Editing a nanobody against elastase inhibitor AFLEI

The target is elastase inhibitor AFLEI from Aspergillus flavus: DPATCEKEAQFVKQELIGQPYTDAVANALQSNPIRVLHPGDMITMEYIASRLNIQVNENNEIISAHCA

The starting nanobody binder, numbered sequentially rather than by an antibody scheme: EVQLVESGGGVVQPGGSLRLSCAASGFTLSNYAMYWYRQAAGIERELIASIYTGGFTIYVDSVKGRFTISRDNSENTMYLQMNSLRAEDTGLYYCAKARGPPGIITSGWEGSLYWGQGTLVTVSS

Backbone model:
Amino acid sequence: DPATCEKEAQFVKQELIGQPYTDAVANALQSNPIRVLHPGDMITMEYIASRLNIQVNENNEIISAHCA
Amino acid sequence: EVQLVESGGGVVQPGGSLRLSCAASGFTLSNYAMYWYRQAAGIERELIASIYTGGFTIYVDSVKGRFTISRDNSENTMYLQMNSLRAEDTGLYYCAKARGPPGIITSGWEGSLYWGQGTLVTVSS
């Protein structure tokens, strides 16, 4: 559901930046699918409005989120 | 100066309840993400519950459904209501404050929190 994704992307960007991406965080999010992007990951260019992308750094800390 | 003072710990039987308090001073509690951690003997502190500025909460699976984090902004105090307590919940419970307001980009999560002194919870028959 794209509306859920946009709401949760905003929540992640506003409240979770710097926090480790843990199972507790993952289980609290209702977006489906969720894609975790690590440094150096090869990703497809396809656009999926309901897919929540969570970008993490090398320490597994959240640095961004968006729907695509 | 930022201070966090936990209270409400004690000895309780399995299945019992306790409510922990975290009294905050030196900052407005509702402007920051706030956390409860617990530490069993010989183990690193474990994050168990979070409350964010908009009121959203996150729990680890082991406490979900049994513990409730909340806050009272008029008293600048955060709470942890602990129900259906188990022996594995025994430990020292700390409240913690995020380094800065939401939207502030920081790196290095560890060491970025302000900590209280802890309150001891013992679940024993």

All structures and outcomes here are predictions from a structural model, unverified by measurement.

Q: The first round concerns the binder's Ser30, in CDR1, which makes no lasting contact with the target. Suppose Ser30→Arg were present. Would the nanobody become a poorer binder?

A: No, it is predicted to be about as good as before, and the starting design remains the running best. Arg30 also finds no steady partner, probably because it lies too far from the target.

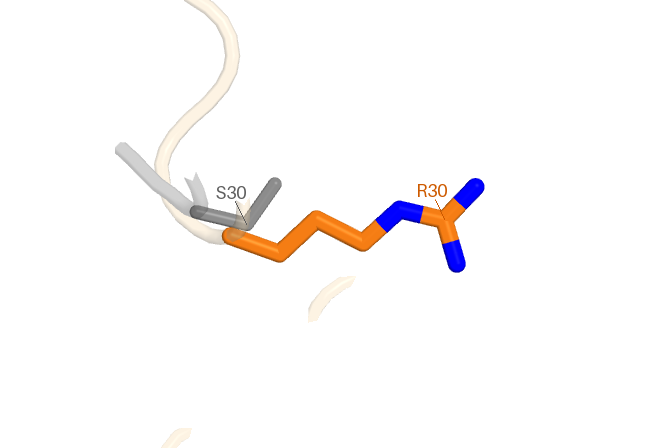
Ser30→Arg has no target residue near enough to draw; close-ups show the old side chain in gray, the new in orange and target residues in blue. Throughout, dashed lines are the polar contacts of just the one model drawn; the text goes by what most predictions agree on, which may be fewer bonds.

Q: Pro102, in CDR3, only grazes the target's Gln14 and Glu15. Could Pro102→Tyr give the binder a tighter hold?

A: No, the predicted hold is far looser, so proline stays. The variant cannot be placed reliably on the target. A bulky ring may not fit this part of the loop, but there are no dependable contacts to confirm that.

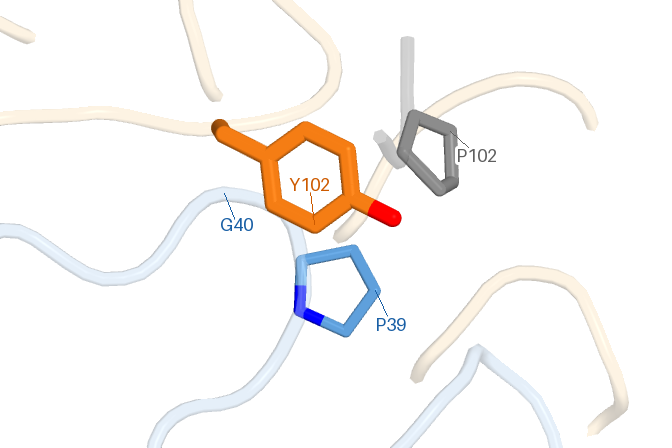
Pro102→Tyr, with the old binder laid onto the new pose, beside target Pro39 and Gly40.

Q: Phe56, in CDR2, rests against the target's Phe11 and Ala28. What happens to binding in the Phe56→Arg variant?

A: It likely goes up slightly, and this becomes the running best. Arg56 still lies against Phe11, forms a salt bridge with target Glu8 and hydrogen-bonds to the backbone of Ala28. Its long stem seems to replace some of the ring's packing while its charged tip reaches polar partners. Elsewhere, binder Pro102 settles against target Gln14, and binder Ile105 leaves target Ile17.

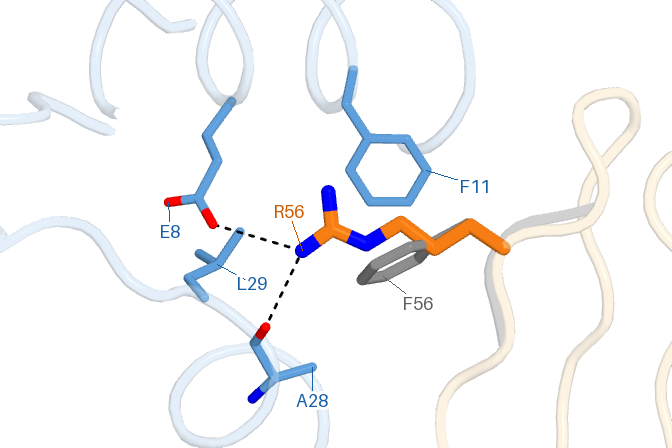
Phe56→Arg with target Glu8, Phe11, Ala28 and Leu29.

Q: Thr53, in CDR2, sits against target Glu15 and hydrogen-bonds to it through both backbone and side chain. Suppose Thr53→Ser were present. Would the nanobody become a poorer binder?

A: Yes, a slightly poorer one in the prediction, so threonine is kept. Serine preserves the hydrogen bonds but loses the packing, which suggests that threonine's methyl group adds a little to the fit. Binder Ile105 also loses contact with target Gly18.

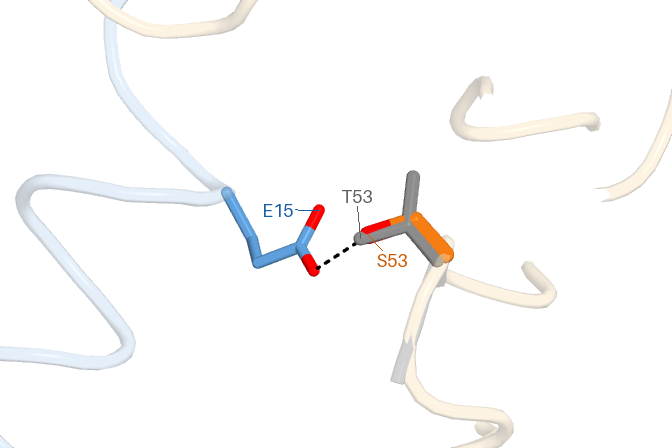
Thr53→Ser beside target Glu15.

Q: Trp109, in CDR3, covers the target's Gly18, Gln19 and Pro20, and its backbone hydrogen-bonds to target Glu61. Could Trp109→Tyr give the binder a tighter hold?

A: No, a looser hold is expected, and the running best is unchanged. No trustworthy bound arrangement emerges, so contacts cannot explain the loss.

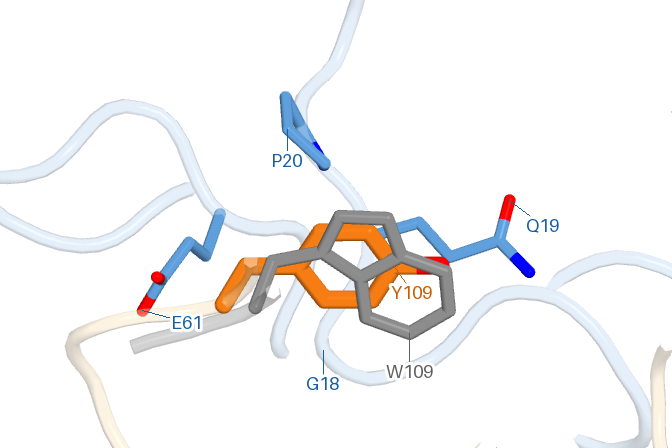
Trp109→Tyr with target Gly18, Gln19, Pro20 and Glu61.

Q: The binder's Trp109 thus still lies across the target loop from Gly18 to Pro20. What happens to binding in the Trp109→Phe variant?

A: It likely goes up, and Phe109 joins Arg56 in the running best. The smaller ring keeps target Gln19 and Pro20 but gives up Gly18 and the bond to Glu61. Binder Pro102 and Ile105 also lose their packing against target Gln14 and Gly18, respectively, so the contacts alone do not explain the gain. Perhaps a compact, nonpolar ring fits best here, and tyrosine's hydroxyl is hard to accommodate.

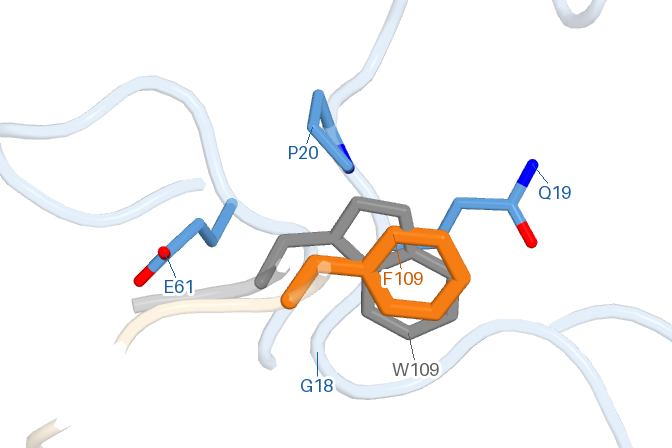
Trp109→Phe with target Gly18, Gln19, Pro20 and Glu61.

Q: Gly103, in CDR3, makes a backbone-to-backbone hydrogen bond with target Ile17. Suppose Gly103→Tyr were present. Would the nanobody become a poorer binder?

A: Yes, it is modelled as a poorer one, and glycine stays. Tyrosine lies against target Gln14, Glu15 and Ile17, but the backbone bond disappears. Among other shifts, binder Arg56 loses its bond to target Ala28, and binder Phe109 leaves target Pro20. Making room for the ring may unsettle the wider interface.

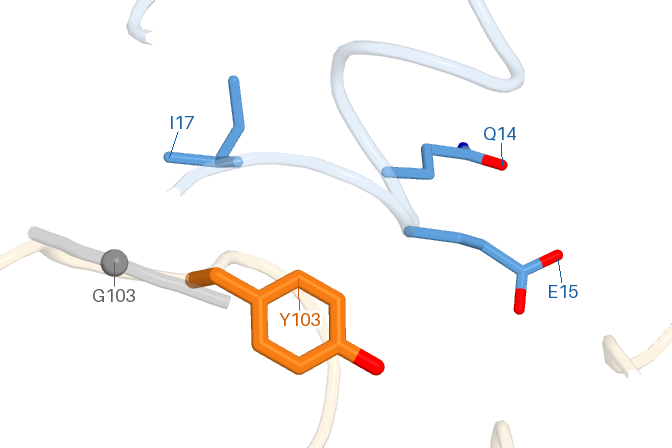
Gly103→Tyr with target Gln14, Glu15 and Ile17.

Q: Gly108, in CDR3, just brushes target Glu61. Could Gly108→Asn give the binder a tighter hold?

A: No, the computed hold stays similar, and the edit is not carried forward. Asparagine likewise only skims Glu61, suggesting a peripheral position. The backbone of binder Ser107 gains a hydrogen bond to that glutamate, and binder Pro102 meets target Gln14, without evident benefit.

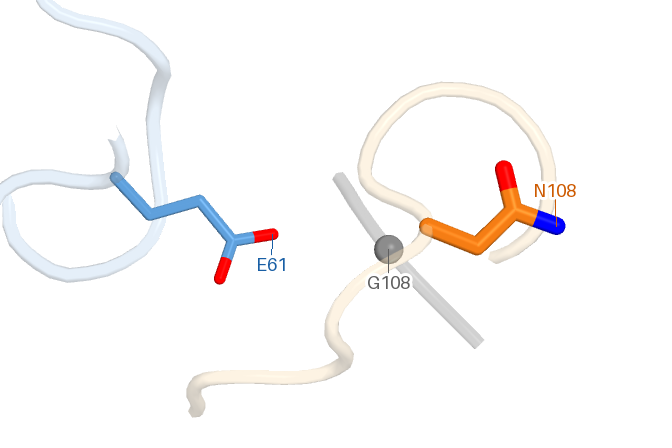
Gly108→Asn near target Glu61.

Q: Ala98, at the start of CDR3, has no steady partner on the target. What happens to binding in the Ala98→Arg variant?

A: It likely goes up, and Arg98 enters the running best. Arginine hydrogen-bonds to the backbone of target Ile17. Its length probably lets it reach a carbonyl oxygen across a gap that alanine cannot span, leaving the other contacts intact.

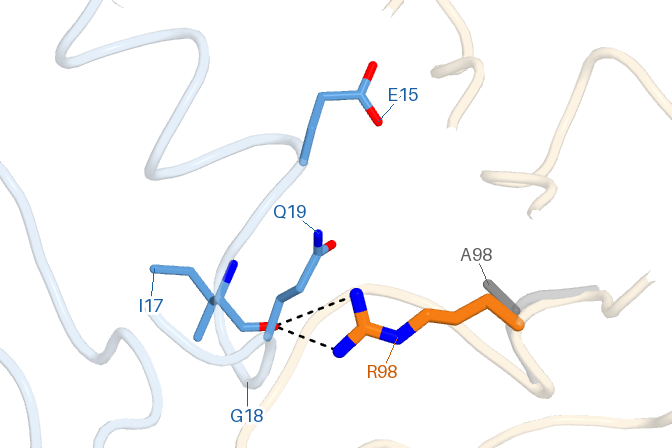
Ala98→Arg with target Glu15, Ile17, Gly18 and Gln19.

Q: In this running best, binder Pro102 nestles against target Glu15 and Ile17. Suppose Pro102→Ile were present. Would the nanobody become a poorer binder?

A: Yes, a poorer one is predicted, so proline remains. Isoleucine touches the same residues, but hydrogen bonds from binder Arg56 to target Ala28 and from binder Gly103 to target Ile17 are lost, as is packing between binder Ile104 and target Ile63. A branched, nonpolar side chain may shift the loop while offering little in return.

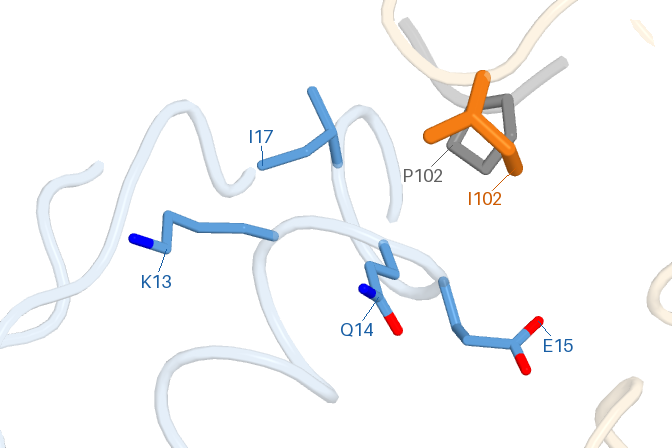
Pro102→Ile with target Lys13, Gln14, Glu15 and Ile17.

Q: Ile104, in CDR3, leans on the target's Gly18, Glu61 and Ile63. Could Ile104→Val give the binder a tighter hold?

A: No, the hold is expected to stay similar, and isoleucine is retained. The shorter valine makes no lasting contact, and binder Gly54 and Gly103 lose their backbone bonds to target Glu15 and Ile17. However, binder Ile105 picks up Gly18 and Glu61, so a neighbour may be compensating.

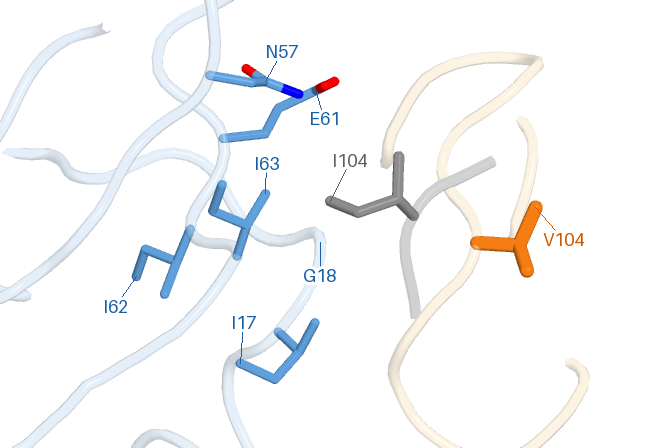
Ile104→Val with target residues including Gly18, Glu61 and Ile63.

Q: Tyr52, in CDR2, fits against the target's Phe11, Glu15 and Leu16 and hydrogen-bonds to its Gln19. What happens to binding in the Tyr52→Leu variant?

A: It likely goes down sharply, so tyrosine stays. The model finds no convincing placement for this variant. Leucine has neither a flat ring nor a hydroxyl, and either absence could matter; this round cannot separate them.

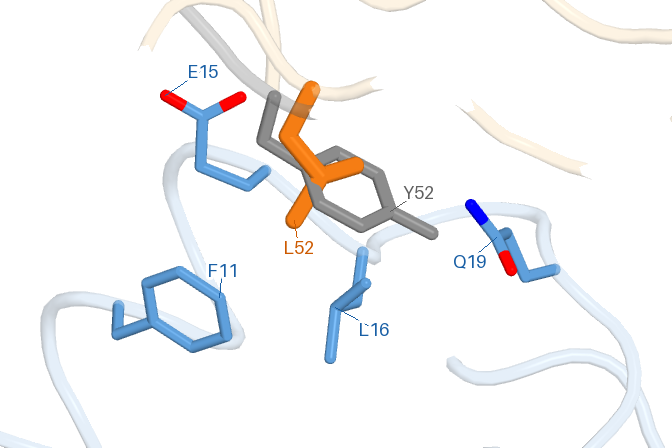
Tyr52→Leu with target Phe11, Glu15, Leu16 and Gln19.

Q: Binder Pro102 still rests on target Glu15 and Ile17. Suppose Pro102→Lys were present. Would the nanobody become a poorer binder?

A: No, it is computed to be about as good as before, and the running best keeps proline. Lysine forms a salt bridge with Glu15 and hydrogen-bonds to the backbone of target Gln14, while binder Gly54 and Gly103 lose their backbone bonds to the target. These changes may cancel out, with lysine's flexibility and charge offering compensation that isoleucine and tyrosine lack.

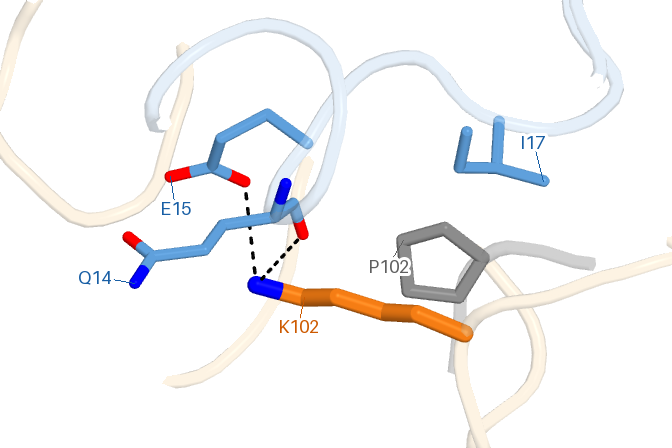
Pro102→Lys with target Gln14, Glu15 and Ile17.

Q: Binder Arg56 pairs with the target's Glu8, lies against its Phe11 and bonds to its Ala28 backbone. Could Arg56→Asp give the binder a tighter hold?

A: No, the predicted hold is far looser, and arginine is kept. The variant's position on the target is uncertain. Aspartate probably brings a negative charge near Glu8, and it may be too short and polar to cover Phe11 as both arginine and phenylalanine do.

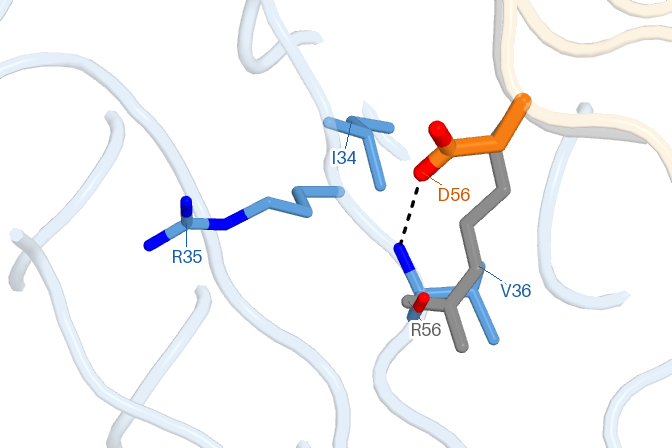
Arg56→Asp, with the old binder laid onto the new pose, beside target Ile34, Arg35 and Val36.

The best design overall carries Phe56→Arg, Ala98→Arg and Trp109→Phe. It is predicted to bind far better than the starting nanobody, and its interface is modelled with confidence.

Its sequence is: EVQLVESGGGVVQPGGSLRLSCAASGFTLSNYAMYWYRQAAGIERELIASIYTGGRTIYVDSVKGRFTISRDNSENTMYLQMNSLRAEDTGLYYCAKRRGPPGIITSGFEGSLYWGQGTLVTVSS

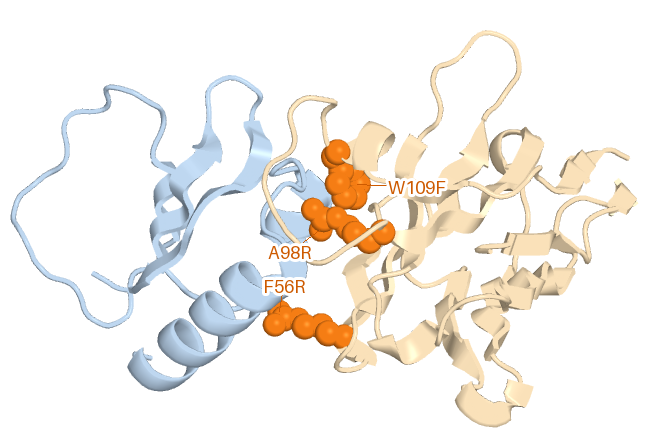
The final complex, with the target pale blue, the binder pale orange and the side chains that differ from the start as orange spheres.

Against this target, the predictions favor a binder whose CDR2 engages the helical surface around target Phe11, Glu15 and Ala28. That means tyrosine's ring and hydroxyl at binder position 52, threonine by a small margin over serine at 53, and a side chain at 56 that can cover Phe11, preferably arginine to pair with target Glu8. Binder Ile58 adds nonpolar packing against target Phe11, Ala24, Val25 and Ala28, though no round tests it.

In CDR3, the predictions favor a long hydrogen-bond donor at 98 to reach the backbone of target Ile17, proline or lysine at 102, glycine at 103, and phenylalanine at 109 against target Gln19 and Pro20. Binder positions 30, 104 and 108 tolerate the edits tried without gaining from them. The choices to avoid, by these predictions, are leucine at 52, aspartate at 56, tyrosine or isoleucine at 102, and tyrosine at 103 or 109.